# Mutating a minibinder against SarX

The target was the HTH-type transcriptional regulator SarX from Staphylococcus aureus.

Target sequence: MNTEKLETLLGFYKQYKALSEYIDKKYKLSLNDLAVLDLTMKHCKDEKVLMQSFLKTAMDELDLSRTKLLVSIRRLIEKERLSKVRSSKDERKIYIYLNNDDISKFNALFEDVEQFLNI

Starting minibinder sequence: MKDVDLEKLSDKELLEYLESMSKDEAIDVFKEYFGGPSYARAALKFLFRFPPRTQIRILAKAILKLIRAKQ

The two are predicted to dock like this:
């Protein structure tokens, strides 16, 4: 009984560590980046979403600080996995979205993640 | 009867069932088989670091292992 509880806890930890190292080596991304990217697919796939609105939602859903979220968003845009556009009407407003190439890369990435985790 | 006997499902049937439920419902099943809520909470902290879309699938496999270990 105690061994089985320990194995479950260690299993989650070992999977987390293994995936984190794999994704860092292959894609130069963190697991936080993957979590943020997953939320963009949920919220930004079909339409442009105001950056500030997405941050508010992501802070709530991911239990991550605004600073960590912004680092991840910046990295995802730099790696061409997420797109941004500045409003023509109000240059203070930044929208994020997924273009077709971003969606293709998303599908390939999470297919790889699921295969790595054997899920 | 509304209740499904999880222990009688095949591995495939059990994973499909668990992956079809809400995350909150699956967490409740996990807590039932893992034991007291304090131990479950510690384990779930690592689970919640995974991308949201993978969490339910990882959790379902963990529940399967716990159920089979009980049998």
């Amino acid at each position: 009984m105690n061994t089985e509880k320990l194995e479950t806890l260690l299993g989650f930890y070992k999977q987390y560590k293994a995936l984190s190292e794999y994704i860092d080596k292959k894609y130069k991304l963190s697991l936080n980046d993957l979590a943020v990217l997953d939320l963009t697919m949920k919220h930004c796939k079909d339409e442009k979403v105001l950056m500030q609105s997405f941050l508010k939602t992501a802070m709530d859903e991911l239990d991550l600080s605004r600073t960590k979220l912004l680092v991840s968003i910046r990295r995802l845009i730099e790696k061409e996995r997420l797109s941004k556009v500045r409003s023509s009407k109000d240059e203070r407003k930044i929208y994020i979205y997924l273009n077709n190439d971003d969606i293709s890369k998303f599908n390939a990435l999470f297919e790889d993640v699921e295969q790595f985790l054997n899920i | 009867m509304k209740d499904v006997d999880l222990e009688k499902l095949s591995d495939k049937e059990l994973l499909e069932y668990l992956e079809s439920m809400s995350k909150d419902e699956a967490i409740d099943v996990f807590k039932e088989y893992f034991g007291g809520p304090s131990y479950a909470r510690a384990a779930l902290k690592f689970l919640f670091r995974f991308p949201p879309r993978t969490q339910i699938r990882i959790l379902a496999k963990a529940i399967l292992k716990l159920i089979r270990a009980k049998q």

None of these binders was made or tested, so every structure and binding outcome is a prediction.

## 1. Position 51

As a variant of the starting baseline, the candidate with tyrosine in place of Pro51 was predicted to be a far weaker binder. The proline, in a binder loop, had rested against target Leu34 and Phe110. With tyrosine, the binder could not be placed reliably, perhaps because the large ring did not fit or the loop needed proline's rigidity. The mutation was dropped.

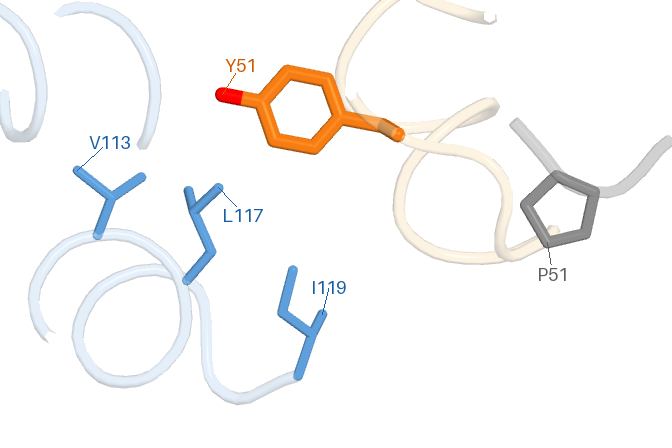
Tyrosine (orange) in place of Pro51 (gray), with target Val113, Leu117 and Ile119 (blue) and the old binder laid onto the new pose. The close-ups each come from a single predicted structure, whose polar contacts are dashed; the discussion ignores those that don't recur across predictions.

## 2. Positions 42, 46 and 52

The thing to know about tyrosine in place of Ala42, leucine in place of Phe46 and arginine in place of Pro52 is that together they greatly weakened the predicted interaction. Binder Phe46 had lain against target Leu9, Phe12 and Tyr13, and binder Pro52 against target Ala35, Asp38 and Leu62. No dependable complex emerged to show which mutation mattered, and the baseline stood.

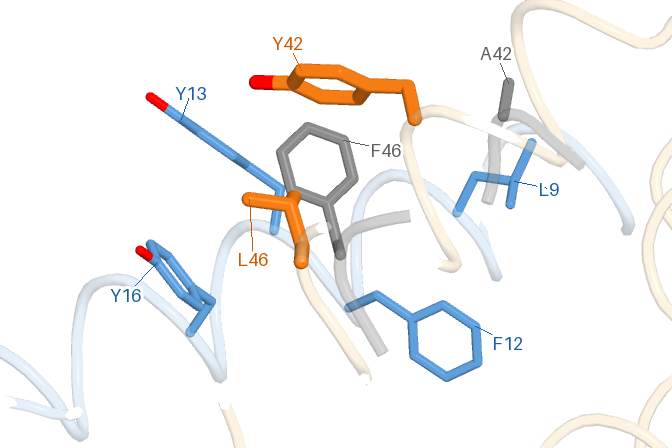
Leucine in place of Phe46 and tyrosine in place of Ala42, with target Leu9, Phe12, Tyr13 and Tyr16.

## 3. Position 47

The candidate with methionine in place of Leu47 was modelled as about as good a binder as the baseline. Either hydrophobic side chain reached from helix 3 to target Phe12. Elsewhere, binder Arg53 lost its salt bridge to target Asp38 without evident net cost. Leucine stayed.

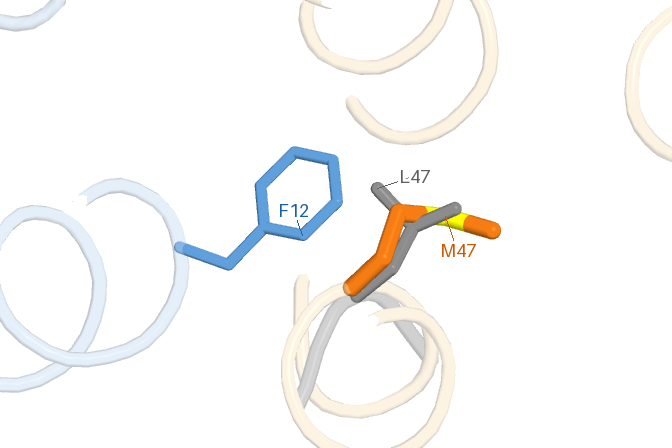
Methionine in place of Leu47, beside target Phe12.

## 4. Position 30

With tryptophan in place of Phe30, the computed consequence was slightly better binding. Both rings sat on helix 2 against target Thr8 and Phe12. The larger one gained no partners but may have covered the patch a little more fully. This candidate became the baseline.

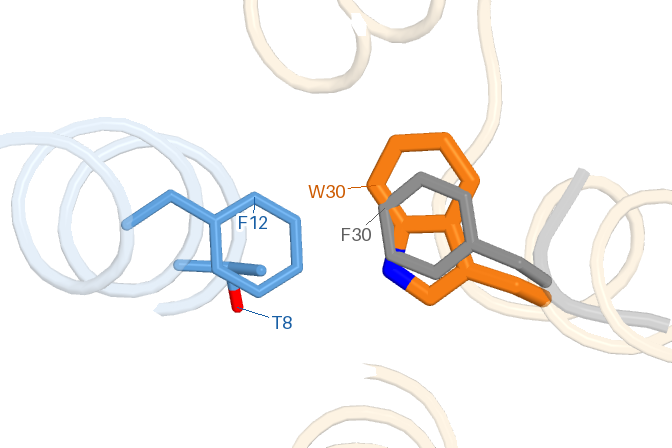
Tryptophan in place of Phe30, with target Thr8 and Phe12.

## 5. Positions 43, 52 and 58

Per the model, glutamate in place of Ala43, tyrosine in place of Pro52 and tyrosine in place of Ile58 probably lowered affinity sharply. Binder Ala43 had faced target Leu9 and Phe12, and binder Ile58 had met target Phe12, Leu117 and Ile119. Charge or bulk could have disrupted this hydrophobic packing, but the new arrangement was too uncertain to tell. None was kept.

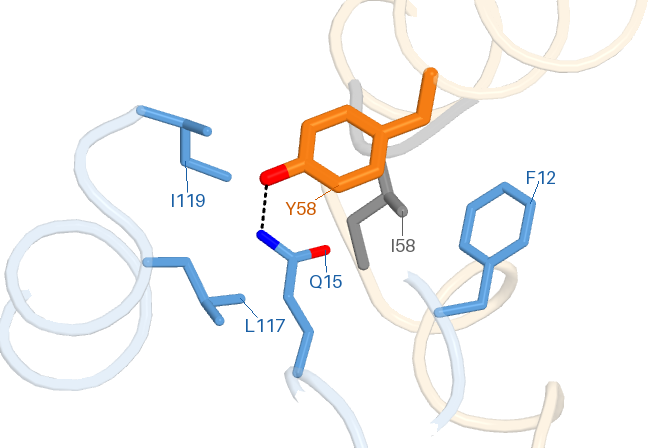
Tyrosine in place of Ile58, with target Phe12, Gln15, Leu117 and Ile119.

## 6. Position 39

The candidate with leucine in place of Tyr39 showed reduced predicted binding. The tyrosine, on helix 3, had no consistent partner, whereas leucine reached target Met1. Binder Lys65 gained a salt bridge to target Glu4, while binder Phe34 gained a backbone hydrogen bond to target Lys5 but left target Thr8. These mixed changes did not explain the decline. The baseline stayed.

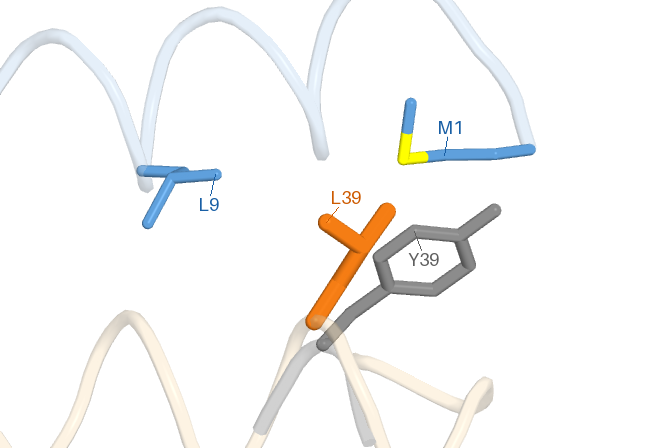
Leucine in place of Tyr39, with target Met1 and Leu9.

## 7. Positions 34, 51 and 53

Relative to the baseline, a candidate with aspartate in place of Phe34, lysine in place of Pro51 and tyrosine in place of Arg53 was predicted to be a much weaker binder. It had no trustworthy placement and was discarded. Binder Arg53 had formed salt bridges with target Asp38 and Glu114, which tyrosine cannot do. The other mutations put charges where nonpolar side chains had packed, so any of the three could have contributed.

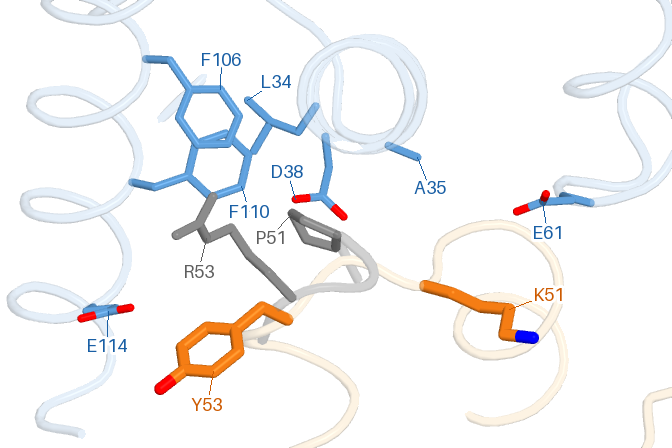
Tyrosine in place of Arg53 and lysine in place of Pro51, with target residues including Leu34, Asp38, Phe106, Phe110 and Glu114.

## 8. Position 43

The point about valine in place of Ala43 is that it greatly weakened the modelled interaction. Valine still touched target Leu9 and Phe12 from helix 3. However, despite new contacts with target Lys5 elsewhere, binder Trp30, Pro52 and Lys61 lost their packing against target Phe12, Leu62 and Ile119, respectively. The branched side chain may have wedged a close-fitting interface apart. Alanine stayed.

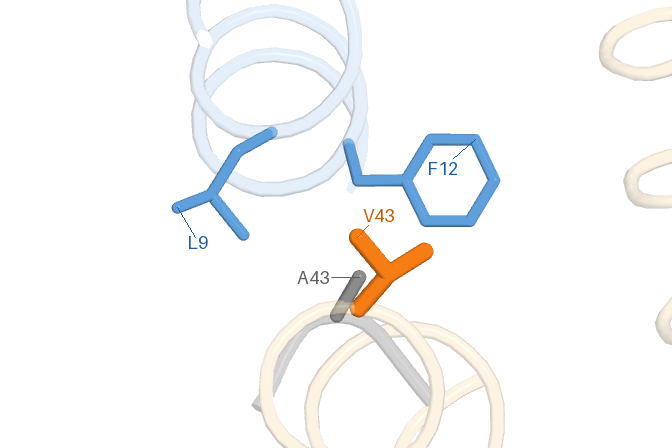
Valine in place of Ala43, with target Leu9 and Phe12.

## 9. Positions 46, 50 and 61

With aspartate in place of Phe46, isoleucine in place of Phe50 and asparagine in place of Lys61, the candidate was computed to be a far worse binder than the baseline. Binder Phe46 had met target Phe12 and Tyr13, while Phe50, in the binder loop, had covered target Gln15, Tyr16, Leu19 and Leu117. Lost aromatic packing was a plausible cause, though no reliable structure supported it. All were dropped.

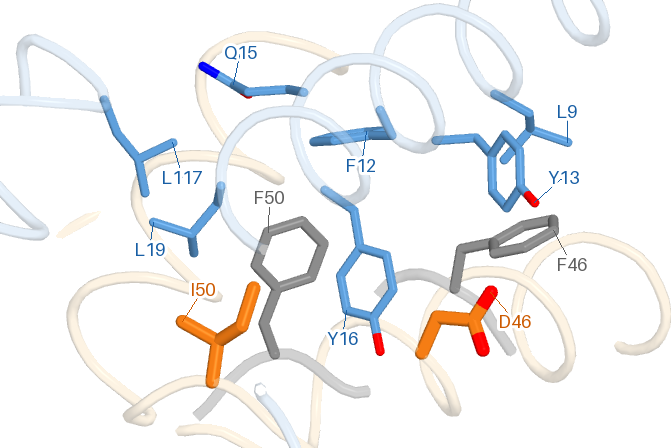
Isoleucine in place of Phe50 and aspartate in place of Phe46, with target residues including Phe12, Tyr13, Tyr16 and Leu19.

## 10. Positions 30, 34 and 57

For phenylalanine in place of Trp30, methionine in place of Phe34 and lysine in place of Arg57, the predicted consequence was better binding. Binder position 30 kept its partners. On helix 2, Met34 preserved packing against target Lys5 and Thr8 and added a backbone hydrogen bond to that lysine. On helix 4, Lys57 formed a salt bridge with target Glu114 that the baseline's arginine lacked.

Flexible packing and charge pairing may both have helped, but neither was isolated. This became the baseline, undoing the earlier tryptophan mutation.

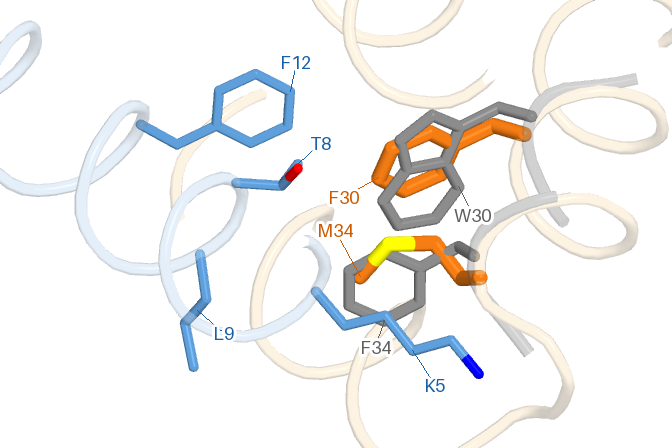
Methionine in place of Phe34 and phenylalanine in place of Trp30, with target Lys5, Thr8, Leu9 and Phe12.

## 11. Positions 43, 51 and 57

According to the model, tyrosine in place of Ala43, phenylalanine in place of Pro51 and glutamine in place of Lys57 probably cut affinity severely. No convincing complex appeared. Rings entered two binder positions where enlargement alone had already fared badly, and neutral glutamine could not keep the salt bridge to target Glu114. The baseline stood.

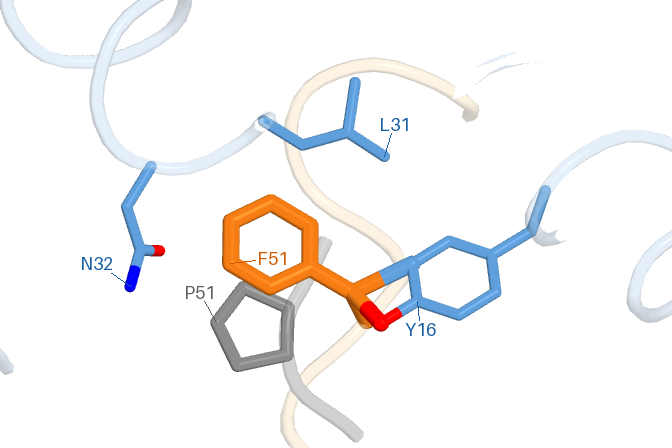
Phenylalanine in place of Pro51, with target Tyr16, Leu31 and Asn32 and the old binder laid onto the new pose.

## 12. Positions 39, 54 and 67

The candidate with leucine in place of Tyr39, phenylalanine in place of Thr54 and valine in place of Ile67 showed improved predicted binding. On helix 4, threonine had touched target Leu117 and Ile119; phenylalanine also reached target Phe110, Val113 and Glu114.

Covering this largely hydrophobic patch seemed the likeliest explanation, since binder Val67 made no lasting target contact and binder Leu39 had been unfavorable alone. The ring was never tried by itself, however. All three mutations entered the baseline.

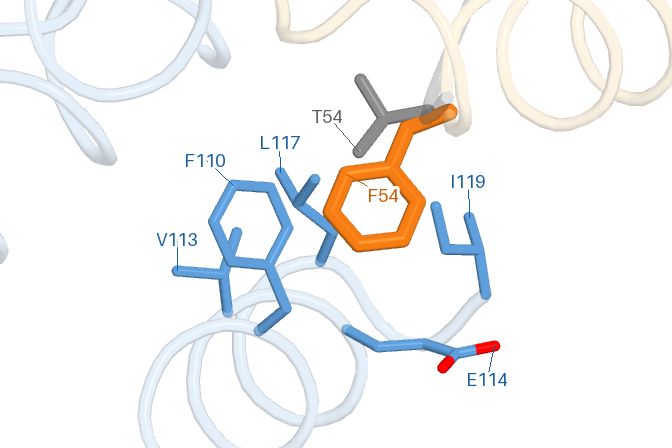
Phenylalanine in place of Thr54, with target Phe110, Val113, Glu114, Leu117 and Ile119.

## 13. Positions 50, 54 and 61

As a variant of the baseline, the candidate with valine in place of Phe50, threonine in place of Phe54 and tyrosine in place of Lys61 was predicted to bind far more weakly. Valine only grazed target Tyr16, Leu19 and Leu117, threonine retained just target Ile119, and tyrosine lost the hydrogen bond to the backbone of target Asn118. These losses probably added up, and the candidate was set aside.

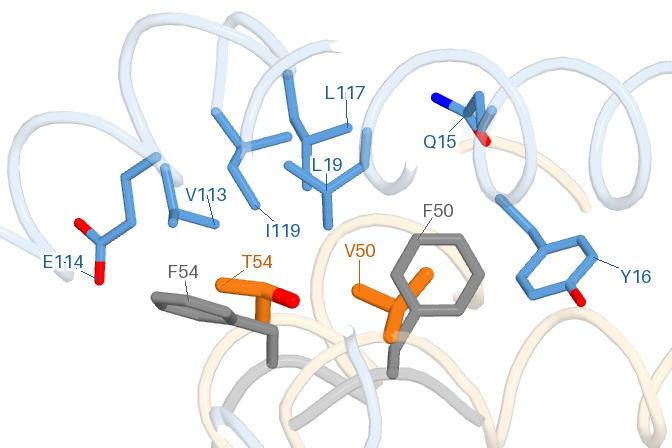
Threonine in place of Phe54 and valine in place of Phe50, with target residues including Tyr16, Leu19, Leu117 and Ile119.

## 14. Positions 43, 58 and 61

The thing to know about serine in place of Ala43, leucine in place of Ile58 and arginine in place of Lys61 is that they left the predicted interaction about the same. Serine kept alanine's contacts with target Leu9 and Phe12, presumably because it too is small. Leucine only brushed target Phe12 and Ile119, where isoleucine had packed. None was adopted.

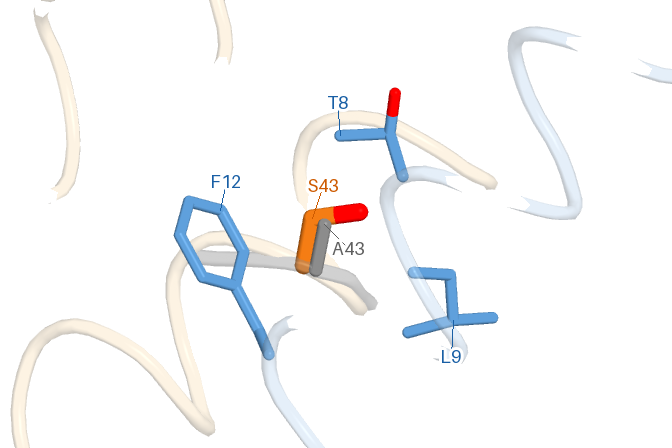
Serine in place of Ala43, with target Thr8, Leu9 and Phe12.

## 15. Positions 36, 58 and 61

With aspartate in place of Gly36, leucine in place of Ile58 and arginine in place of Lys61, the candidate was modelled as roughly the baseline's equal in binding. Binder loop position 36 stayed clear of the target, and leucine again made only light contact. Arginine, a hydrogen-bond donor like lysine, preserved the bond to the backbone of target Asn118. The baseline was retained.

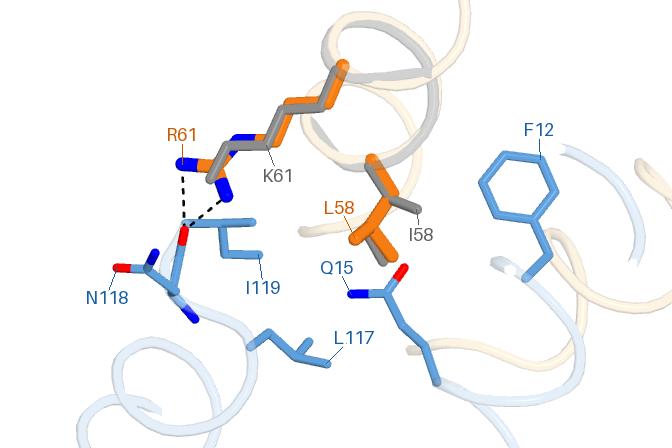
Leucine in place of Ile58 and arginine in place of Lys61, with target Phe12, Gln15, Leu117, Asn118 and Ile119.

## 16. Positions 42, 57 and 61

With isoleucine in place of Ala42, arginine in place of Lys57 and arginine in place of Lys61, predicted binding held about level. Isoleucine still met target Leu9. Binder Arg57 kept the salt bridge to target Glu114 and gained a hydrogen bond to the backbone of target Ile119, while binder Arg61 lost the bond to target Asn118. These changes may have cancelled out, and none was carried forward.

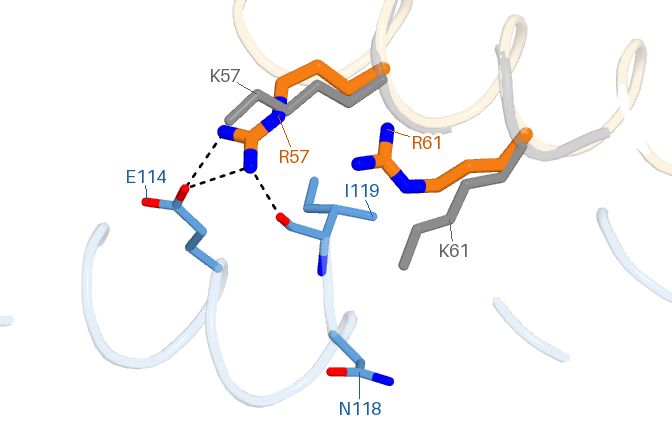
Arginine in place of both Lys57 and Lys61, with target Glu114, Asn118 and Ile119.

## 17. Positions 49, 51 and 53

Per the model, phenylalanine in place of Arg49, tryptophan in place of Pro51 and tyrosine in place of Arg53 probably lowered affinity greatly. Binder Arg53 had held target Asp38 through a salt bridge and a backbone hydrogen bond while lying against target Phe106 and Phe110. Tyrosine made no stable contact. Tryptophan reached those target residues but could not replace the charge, and phenylalanine gave up a hydrogen bond to target Asn32. Lost polar pairing and crowding were both plausible causes. The baseline stood.

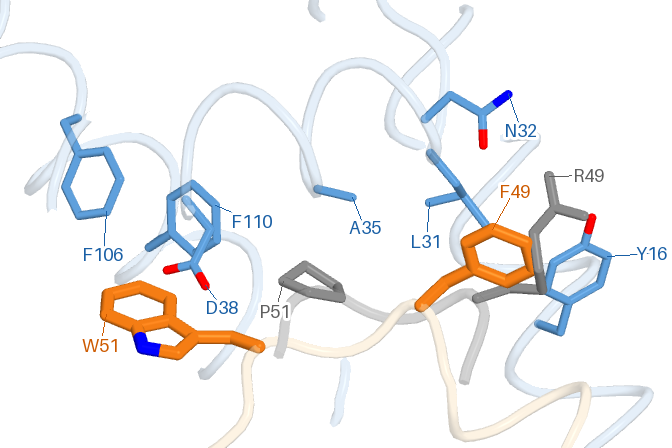
Tryptophan in place of Pro51 and phenylalanine in place of Arg49, with target residues including Tyr16, Asn32, Asp38, Phe106 and Phe110.

## What SarX wants from a binder

Candidate 12 was the best design, predicted to bind far better than the start. It carried methionine in place of Phe34, leucine in place of Tyr39, phenylalanine in place of Thr54, lysine in place of Arg57 and valine in place of Ile67.

Final sequence: MKDVDLEKLSDKELLEYLESMSKDEAIDVFKEYMGGPSLARAALKFLFRFPPRFQIKILAKAILKLVRAKQ

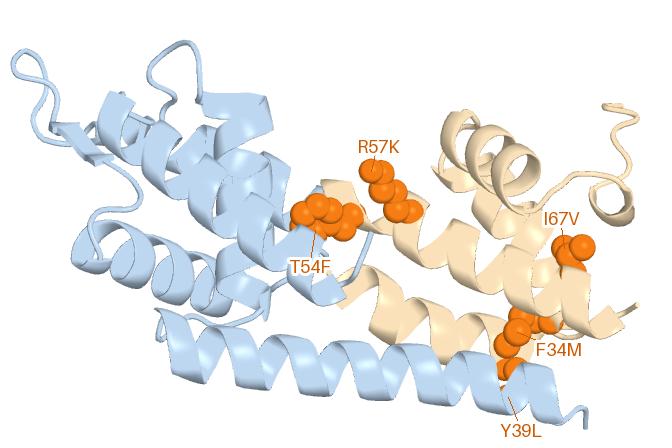
The whole final complex, with the target pale blue, the binder pale orange and side chains that differ from the start as orange spheres.

The predictions favored a broad hydrophobic face: aromatic rings at binder positions 30, 46 and 50 along the target helix bearing Phe12 and Tyr16, and another at 54 against target Phe110, Val113 and Leu117. Within that face, they favored a small residue at binder position 43 and proline at 51. Binder Pro52 also remained, though it was changed only alongside other residues.

Around this packing, they favored binder Arg53 against target Asp38, and lysine or arginine at binder positions 57 and 61, near target Glu114 and the end of the target chain.

The clearest things to avoid, each predicted to be very costly alone, were valine at binder position 43 and tyrosine at 51. Combined mutations also argued, less directly, against placing charges in the hydrophobic face, shrinking its rings or removing binder Arg53.